# Nanobody design against a Deinococcus PsbP-domain protein

The target was a PsbP C-terminal domain-containing protein from Deinococcus, possibly just one domain of it.

Target sequence: MKTETPALTTRLLRVPLLLAPLVLAPLAQAAGTVRVSDPKLPFSVTLPSSWVGVNFKDGLSGVSLASQAKSPAALMRFTFIPKQGKTLNLKSEFMGFEQAVRQGGATLKLVSEKPATYGGVGGLTHTYDLTQKGKTLRMQIWFGNGSKNFYNFQLTDQSSTFAKRQPQFTAALASVKFK

Starting nanobody, numbered sequentially along the chain: QVQLQESGGGLVQAGGSLRLSCAASGGLFGAYAMAWFRQAPGKAREFAAGINADGSSTDYEDSVKGRFTISRDNAKNTMYLQMNSLKPEDTAVYYCAARFNFWLPSDDPRELYHYWGKGTQVTVSS

A model of the two together, with the target as the first chain:
């Protein structure tokens, strides 16, 4: 039984499997990774097997993982939303995100903005430092502008441990294949 | 950025029903948790009902539980509030609100809504 909250450290409990019955592709199970492929997902991705699946109950479609069951944990999310024929301006989407975070009372600093293409889908990556109530987080967010879907792939961790997790996120992003 | 517009308010007798709609534009509706807030005369705006991005989870303020039903149709970019068994105490301006789904520490899911409609008046006569 899994419960999500908006808290950064999240109310993550030991969750044996948050991923709905995903059909794993027969692709390589390299040591320490698993290939996630499911007919309901518009992509496949190779993820660290030591991370645990989480269900944040926020209603977003995709795959979400925590680096461990207990807080504090790094969070990795691969989510998507159908575009319904709309064309998106990715900078405008980041501006909306930034406004929302600041209205919530957090201090937000844009560390970098870089164009990035994964699996043939073009997008934009922002990295942020976010501070609220004495906690400092780093978020790396890729917004991908697919033909049918808007993609939001992100890694969030405490700023002090983010660099330890980032290579796993980079490898996952490099592994993405869109359907 | 999402823009929100409410409709469906009006005057209704106690015991009656109304259905409010909130049409969303300018953004990806399915990326947002949504809520209805209300503000009675002389009172602070308060949470009434909330719904997560795909509609699989809902939350209600105690005074409306069992009488109000929040729902959404992401294909139509619309959220609804079905209000049954209305009471004079339900008289308020009802606001549609949207929240970007992101991770912030210690945030209450009933708070921190970032986009707001202009509101629609509901008046319940006794």
């Amino acid at each position: 039984m899994k419960t999500e909250t908006p808290a950064l450290t999240t109310r993550l409990l030991r969750v044996p499997l948050l991923l709905a019955p995903l059909v794993l592709a027969p692709l390589a199970q390299a040591a320490g990774t698993v290939r996630v492929s499911d007919p309901k997902l518009p992509f496949s991705v190779t993820l660290p097997s030591s991370w645990v699946g989480v269900n944040f109950k926020d209603g977003l479609s995709g795959v979400s993982l925590a680096s461990q069951a207990k807080s504090p944990a790094a969070l990795m999310r691969f989510t998507f939303i159908p575009k319904q024929g709309k064309t998106l301006n990715l900078k405008s989407e980041f501006m909306g995100f930034e406004q929302a975070v600041r209205q919530g009372g957090a201090t937000l600093k844009l560390v970098s903005e870089k164009p990035a293409t994964y699996g043939g889908v073009g997008g934009l990556t922002h990295t942020y430092d976010l501070t609220q109530k004495g906690k400092t987080l780093r978020m790396q967010i890729w917004f991908g502008n697919g033909s049918k879907n808007f993609y939001n792939f992100q890694l969030t961790d405490q700023s002090s441990t983010f660099a330890k997790r980032q290579p796993q996120f980079t490898a996952a992003l490099a592994s993405v294949k869109f359907k | 950025q999402v823009q929100l517009q409410e409709s469906g308010g009006g005057l209704v007798q106690a015991g009656g029903s109304l259905r409010l709609s909130c049409a969303a534009s300018g953004g990806l509706f399915g990326a947002y948790a949504m809520a209805w807030f209300r503000q009675a005369p002389g009172k602070a705006r308060e949470f009434a009902a909330g719904i997560n991005a795909d509609g699989s989870s809902t939350d209600y303020e105690d005074s409306v539980k069992g009488r109000f039903t929040i729902s959404r149709d992401n294909a139509k970019n619309t959220m609804y509030l079905q209000m049954n068994s209305l009471k004079p105490e339900d008289t308020a301006v009802y606001y549609c609100a949207a929240r970007f789904n992101f991770w912030l520490p210690s945030d209450d899911p009933r708070e921190l809504y970032h986009y707001w409609g202009k509101g629609t008046q509901v008046t319940v006569s006794s």

All structures and binding effects here were computed rather than measured, and may be mistaken.

## CDR2 and its neighboring loops

The first candidate was p.Gly27Asn/p.Asn52Arg/p.Phe100Asn. The nanobody's Gly27 grazed target Lys86, Asn52 hydrogen-bonded to the backbone of target Lys57, and Phe100 rested against target Phe97. The combination was expected to hurt binding. No reliable pose emerged, though losing either the hydrogen bond or the aromatic contact could have contributed.

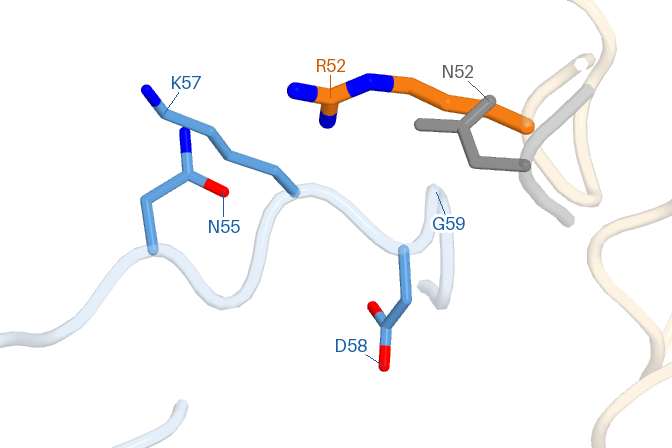
Close-up of p.Asn52Arg near target Lys57, Asp58 and Gly59, with the old side chain gray, the new one orange and target residues blue. Throughout, dashed lines are the polar contacts of just the one model drawn; the discussion ignores those that don't recur across predictions.

In p.Asn52Thr/p.Asp54Leu/p.Asp107Trp, Asn52 changed alongside Asp54, which lay against target Gly59, and Asp107, which brushed target Ala7 and Gln132. These mutations were expected to hurt badly. The nanobody could not be placed with confidence, and no single cause stood out.

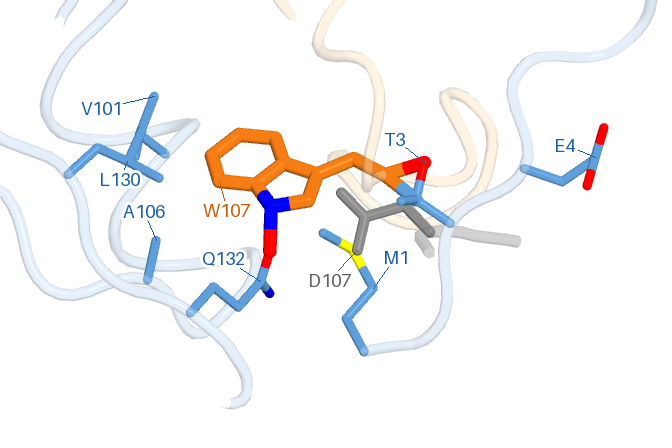
Close-up of p.Asp107Trp with target Val101, Leu130 and Gln132.

Next, p.Asp54Gly/p.Phe102Gly/p.Tyr115Phe altered three contacts: Asp54 with target Gly59, Phe102 with target Phe97, and Tyr115's hydrogen bond to the target Gly96 backbone. It too was expected to hurt greatly. The pose was uncertain, plausibly because a ring and a hydroxyl were removed while two glycines loosened the loops.

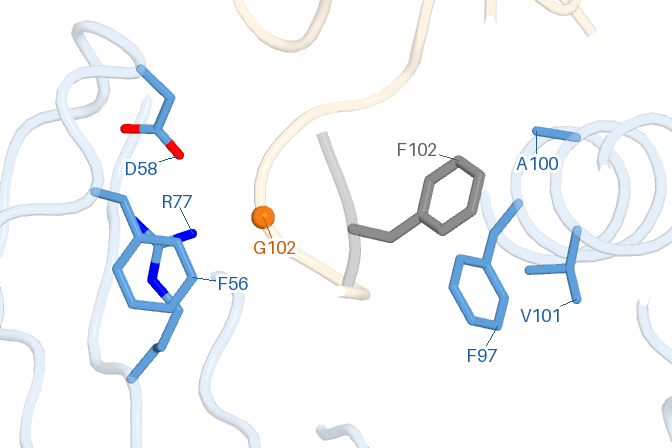
Close-up of p.Phe102Gly with target Phe97, Ala100 and Val101.

The single mutation p.Ser106Gly replaced a CDR3 serine that only skimmed target Ala7. It was expected to hurt. No dependable pose remained, which so faint a contact did not explain.

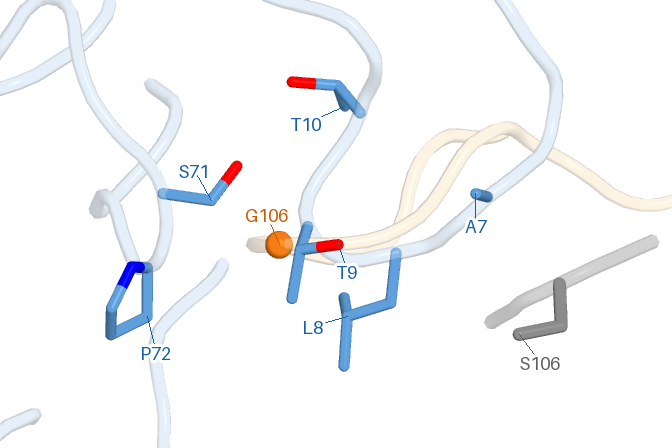
Close-up of p.Ser106Gly, laid onto the earlier pose, near target Ala7 and Leu8.

With p.Asn52Glu, the only change was to the asparagine that bonded to target Lys57 and lay along target Asp58 and Gly59. This was expected to hurt severely, and the placement became unreliable. Glutamate would bring negative charge near target Asp58, but the arginine and threonine candidates had also lost ground, so asparagine's compact amide may have been what mattered.

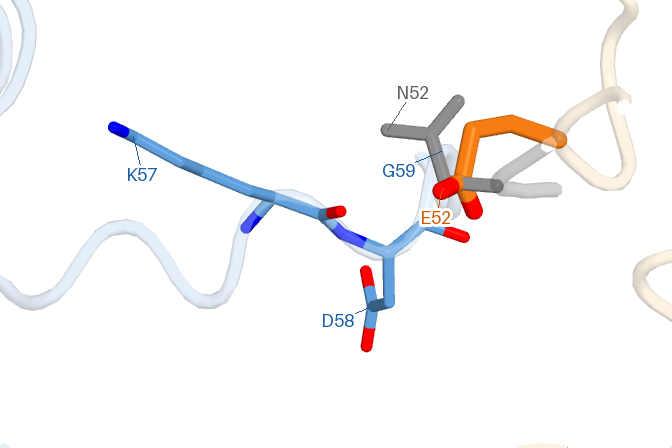
Close-up of p.Asn52Glu with target Lys57, Asp58 and Gly59.

The candidate p.Gly27Ser/p.Gly30Val/p.Ser56Gly changed marginal contacts: Gly27 with target Lys86, Gly30 with target Leu60 and Ile81, and Ser56 with target Gly59. It was expected to hurt considerably. No clear pose formed, perhaps because exchanging glycines reshaped the loops.

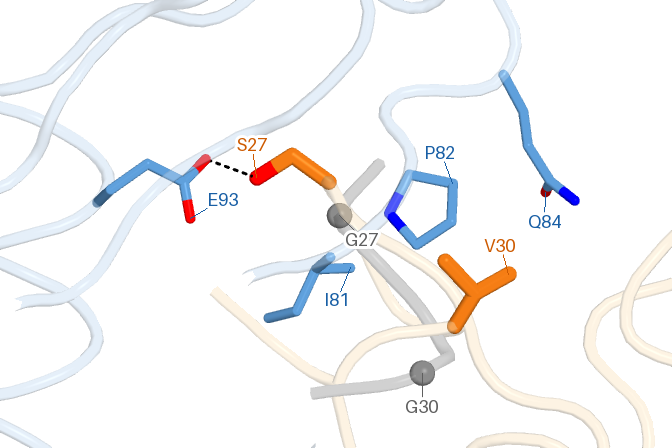
Close-up of p.Gly30Val and p.Gly27Ser with target Ile81, Gln84 and Glu93.

## CDR3 and the surface around target Phe97

In p.Phe100Tyr, a hydroxyl was added to the ring that met target Phe97. This was expected to help, and it became the running best. Tyr100 kept that contact while the pose shifted. The hydroxyl gained no evident partner, so its own contacts did not explain the benefit.

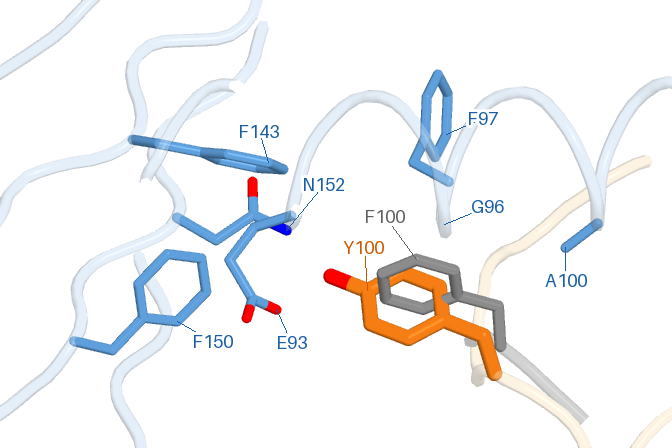
Close-up of p.Phe100Tyr with target Glu93, Phe97 and Ala100.

On that background came p.Gly30Phe/p.Ala53His/p.Phe102Tyr. Gly30 lightly touched target Leu60 and Ile81, Ala53 shared a backbone hydrogen bond with target Asp58, and Phe102 now met target Phe97, Ala100 and Val101. The set was expected to hurt badly. It gave no trustworthy pose, possibly because rings crowded two sites that had held very small residues.

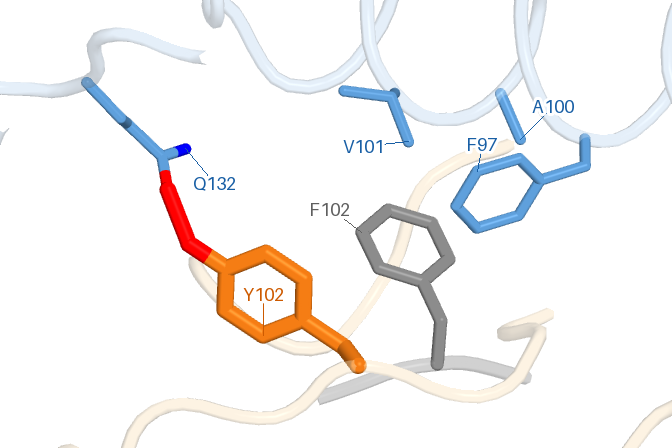
Close-up of p.Phe102Tyr with target Phe97, Ala100 and Val101.

In p.Asn101Leu/p.Phe102Trp/p.Ser106Gly, Phe102 changed together with Asn101, which bonded to the target Asp58 backbone, and Ser106, now bonded to target Gln132. Expected to help, this became the running best.

The pose shifted, and Trp102 nestled among target Leu60, Ile81, Phe143, Phe150 and Asn152, with a hydrogen bond to target Thr79. Leu101 lay against target Asp58 and Leu60, Gly106 had little contact, and the nanobody's Trp103 moved from target Phe56 to Phe97 and Val101. A large indole with a hydrogen-bond donor plausibly suited this mostly nonpolar pocket, although its contribution was not isolated. Gly106, unfavorable alone earlier, was carried forward too.

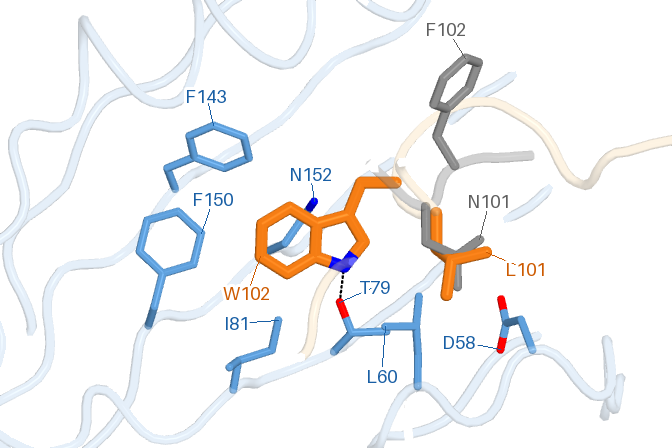
Close-up of p.Phe102Trp and p.Asn101Leu with target Leu60, Thr79, Ile81, Phe143 and Phe150.

## His114 and the target helix

Then came p.Trp103Tyr/p.Pro105Phe/p.His114Arg. Trp103 touched target Phe97, Val101, Ala106 and Leu130, Pro105 rested on target Phe56, and His114 hydrogen-bonded with target Ala100 and Gln103. The candidate was expected to hurt greatly. In a shifted pose, Tyr103 met target Phe56, Phe105 met target Ala73, and Arg114 held only target Gln103. A new salt bridge from Asp107 to target Lys135 apparently could not offset the lost nonpolar packing.

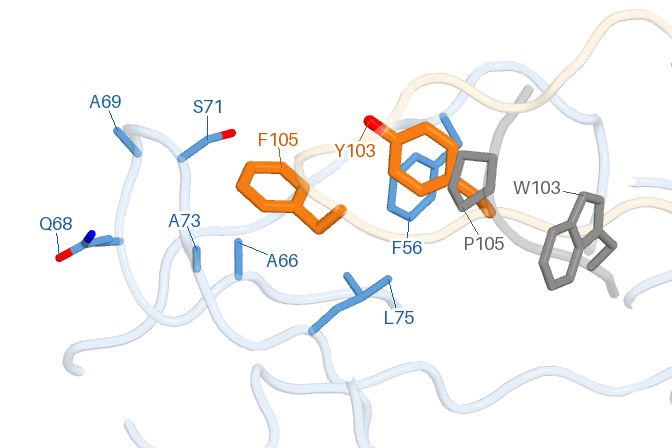
Close-up of p.Trp103Tyr and p.Pro105Phe, the old binder laid onto the new pose, with target Phe56 and Ala73.

Alone, p.His114Leu replaced that same histidine beside target Ala100 and Gln103. It was expected to hurt severely. Leu114 touched target Gln99, Ala100 and Gln103 without hydrogen bonds, the pose moved, and Trp103 lost target Val101 and Leu130. The histidine's flat, polar ring may therefore have helped position the rest of CDR3.

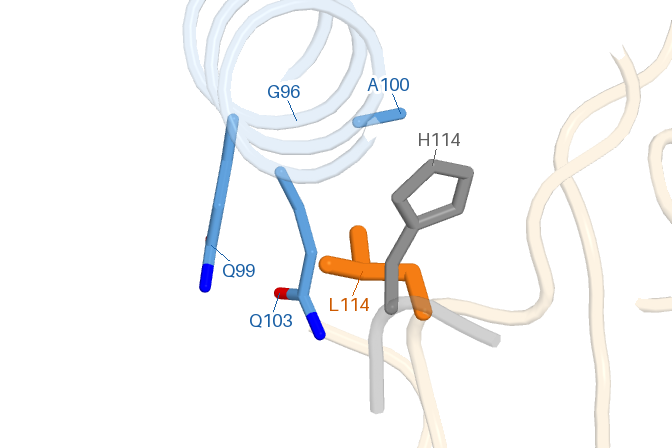
Close-up of p.His114Leu with target Gln99, Ala100 and Gln103.

The candidate p.Ala53Glu/p.Asp54Asn/p.His114Val changed His114 again, along with Ala53 and Asp54, both against target Gly59. This was also expected to hurt substantially. No convincing pose appeared. Losing the histidine, or placing glutamate near target Asp58, could have been responsible.

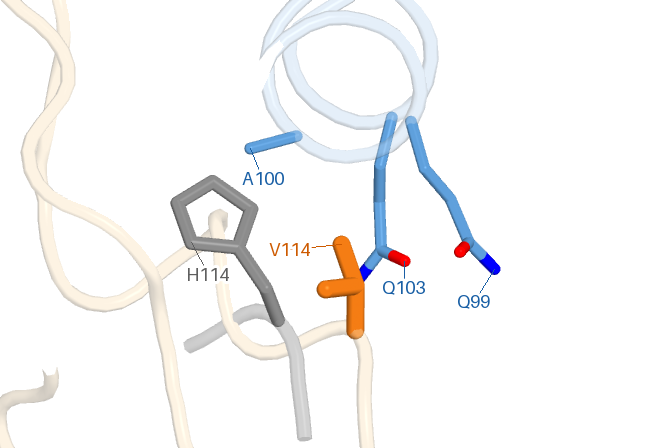
Close-up of p.His114Val with target Gln99, Ala100 and Gln103.

## The edges of the interface and CDR1

In p.Asp54Asn/p.Leu104Thr/p.Leu112Asp, the outgoing residues touched target Gly59, Thr156 and Gly104, respectively. Together the mutations were expected to help, giving a new running best.

Asn54 stayed against target Gly59, Thr104 grazed target Arg11, and Asp112 formed a salt bridge with that arginine. As the pose shifted, the backbones of Leu101, Gly106 and Asp107 gained hydrogen bonds to target Arg77, Asp58 and Phe56, respectively. Asp107 lost a salt bridge to target Lys133, and His114 its bond to target Ala100. The new charge pair and backbone bonds probably outweighed those losses, though no single mutation could be credited.

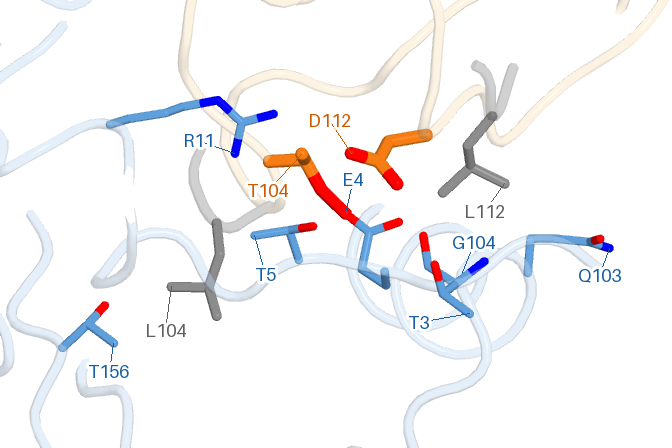
Close-up of p.Leu112Asp and p.Leu104Thr with target Arg11, Gly104 and Thr156.

Next was p.Gly27Ser/p.Pro105Ser/p.Tyr113Ile. Gly27 brushed target Lys86, Pro105 lay on target Phe56 with a backbone bond to target Arg11, and Tyr113 had no lasting contact. The set was expected to hurt. Ser27 bonded to target Glu93, Ser105 kept only target Phe56, and Ile113 made no steady contact. The newly gained CDR3 backbone bonds vanished, suggesting that proline's rigidity had supported the loop.

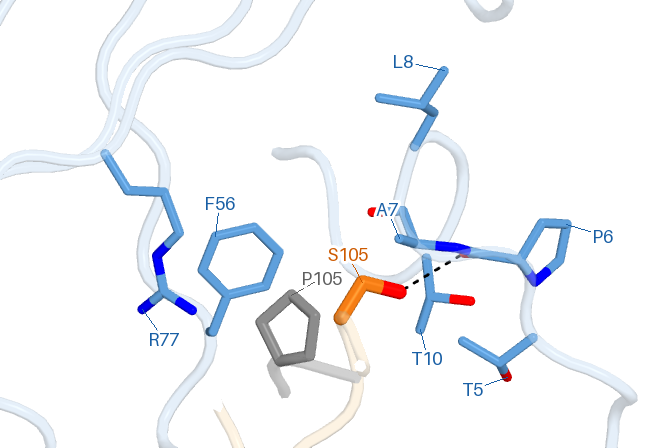
Close-up of p.Pro105Ser with target Phe56 and Arg77.

With p.Leu28Ala/p.Ala31Leu/p.Tyr100Leu, the changes fell on Leu28, against target Ile81, Leu88 and Phe150; Ala31, just reaching target Leu60 and Ile81; and Tyr100, against target Phe97 and Ala100. They were expected to hurt heavily. The pose was unresolved, perhaps because two nonpolar contacts were trimmed at once.

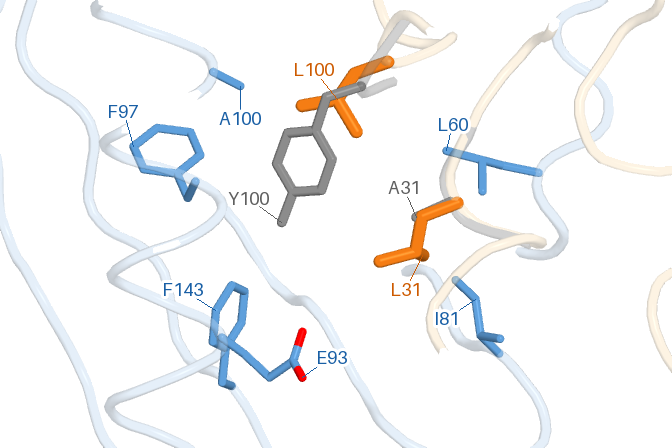
Close-up of p.Tyr100Leu and p.Ala31Leu, laid onto the earlier pose, with target Leu60, Ile81 and Phe97.

In p.Gly27Arg/p.Leu28Phe/p.Gly106Asp, Leu28 was enlarged, Gly27 near target Lys86 became positive, and Gly106, backbone-bonded to target Asp58, became negative. This was expected to hurt greatly. The nanobody adopted a different pose in which none of the new residues held a steady contact. Crowding or like-charge repulsion may have displaced it.

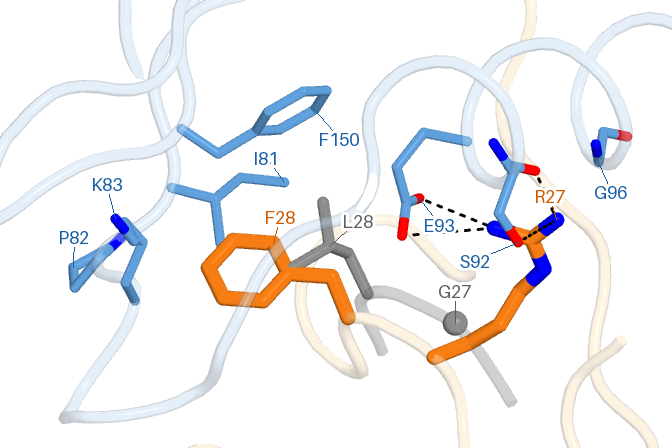
Close-up of p.Leu28Phe and p.Gly27Arg with target Ile81, Glu93 and Phe150.

## What the predictions favor

The best design overall carried p.Asp54Asn/p.Phe100Tyr/p.Asn101Leu/p.Phe102Trp/p.Leu104Thr/p.Ser106Gly/p.Leu112Asp. It had a confidently modelled interface and was expected to bind far better than the start.

Final nanobody: QVQLQESGGGLVQAGGSLRLSCAASGGLFGAYAMAWFRQAPGKAREFAAGINANGSSTDYEDSVKGRFTISRDNAKNTMYLQMNSLKPEDTAVYYCAARYLWWTPGDDPREDYHYWGKGTQVTVSS

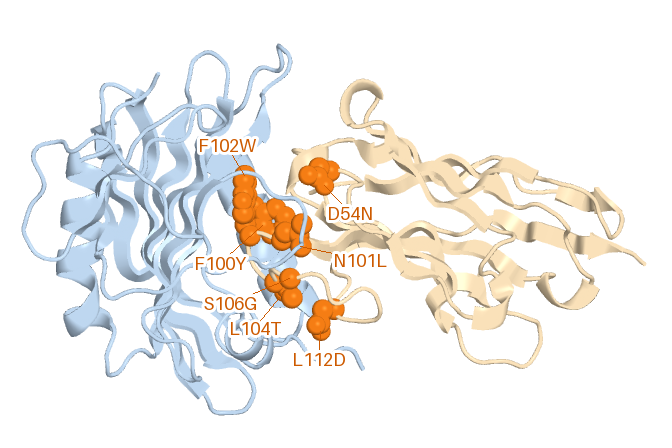
The final complex, with the target pale blue, the nanobody pale orange and side chains that differ from the start as orange spheres.

The predictions favored an aromatic CDR3 core: Tyr100 on target Phe97, Trp102 in the pocket by target Thr79, Ile81 and Phe143, and Trp103 against target Val101, Leu130 and Met139. Leu28 and Leu101 supplied flanking nonpolar contacts.

Around that core, they favored backbone hydrogen bonding to the target's Phe56–Asp58 loop, through the amide of Asn52, a small Ala53 and the Pro105–Gly106–Asp107 stretch. His114 and Tyr115 suited the helix around target Ala100. Acidic Asp112 complemented target Arg11, although the nanobody's Arg99 remained close to that like charge.

The clearest changes to avoid, each tested alone, were glutamate at nanobody position 52 and leucine at 114. Combined mutations also argued, less directly, against shrinking the core aromatics, replacing Pro105, or putting bulk or charge in place of the small residues in CDR1 and CDR2.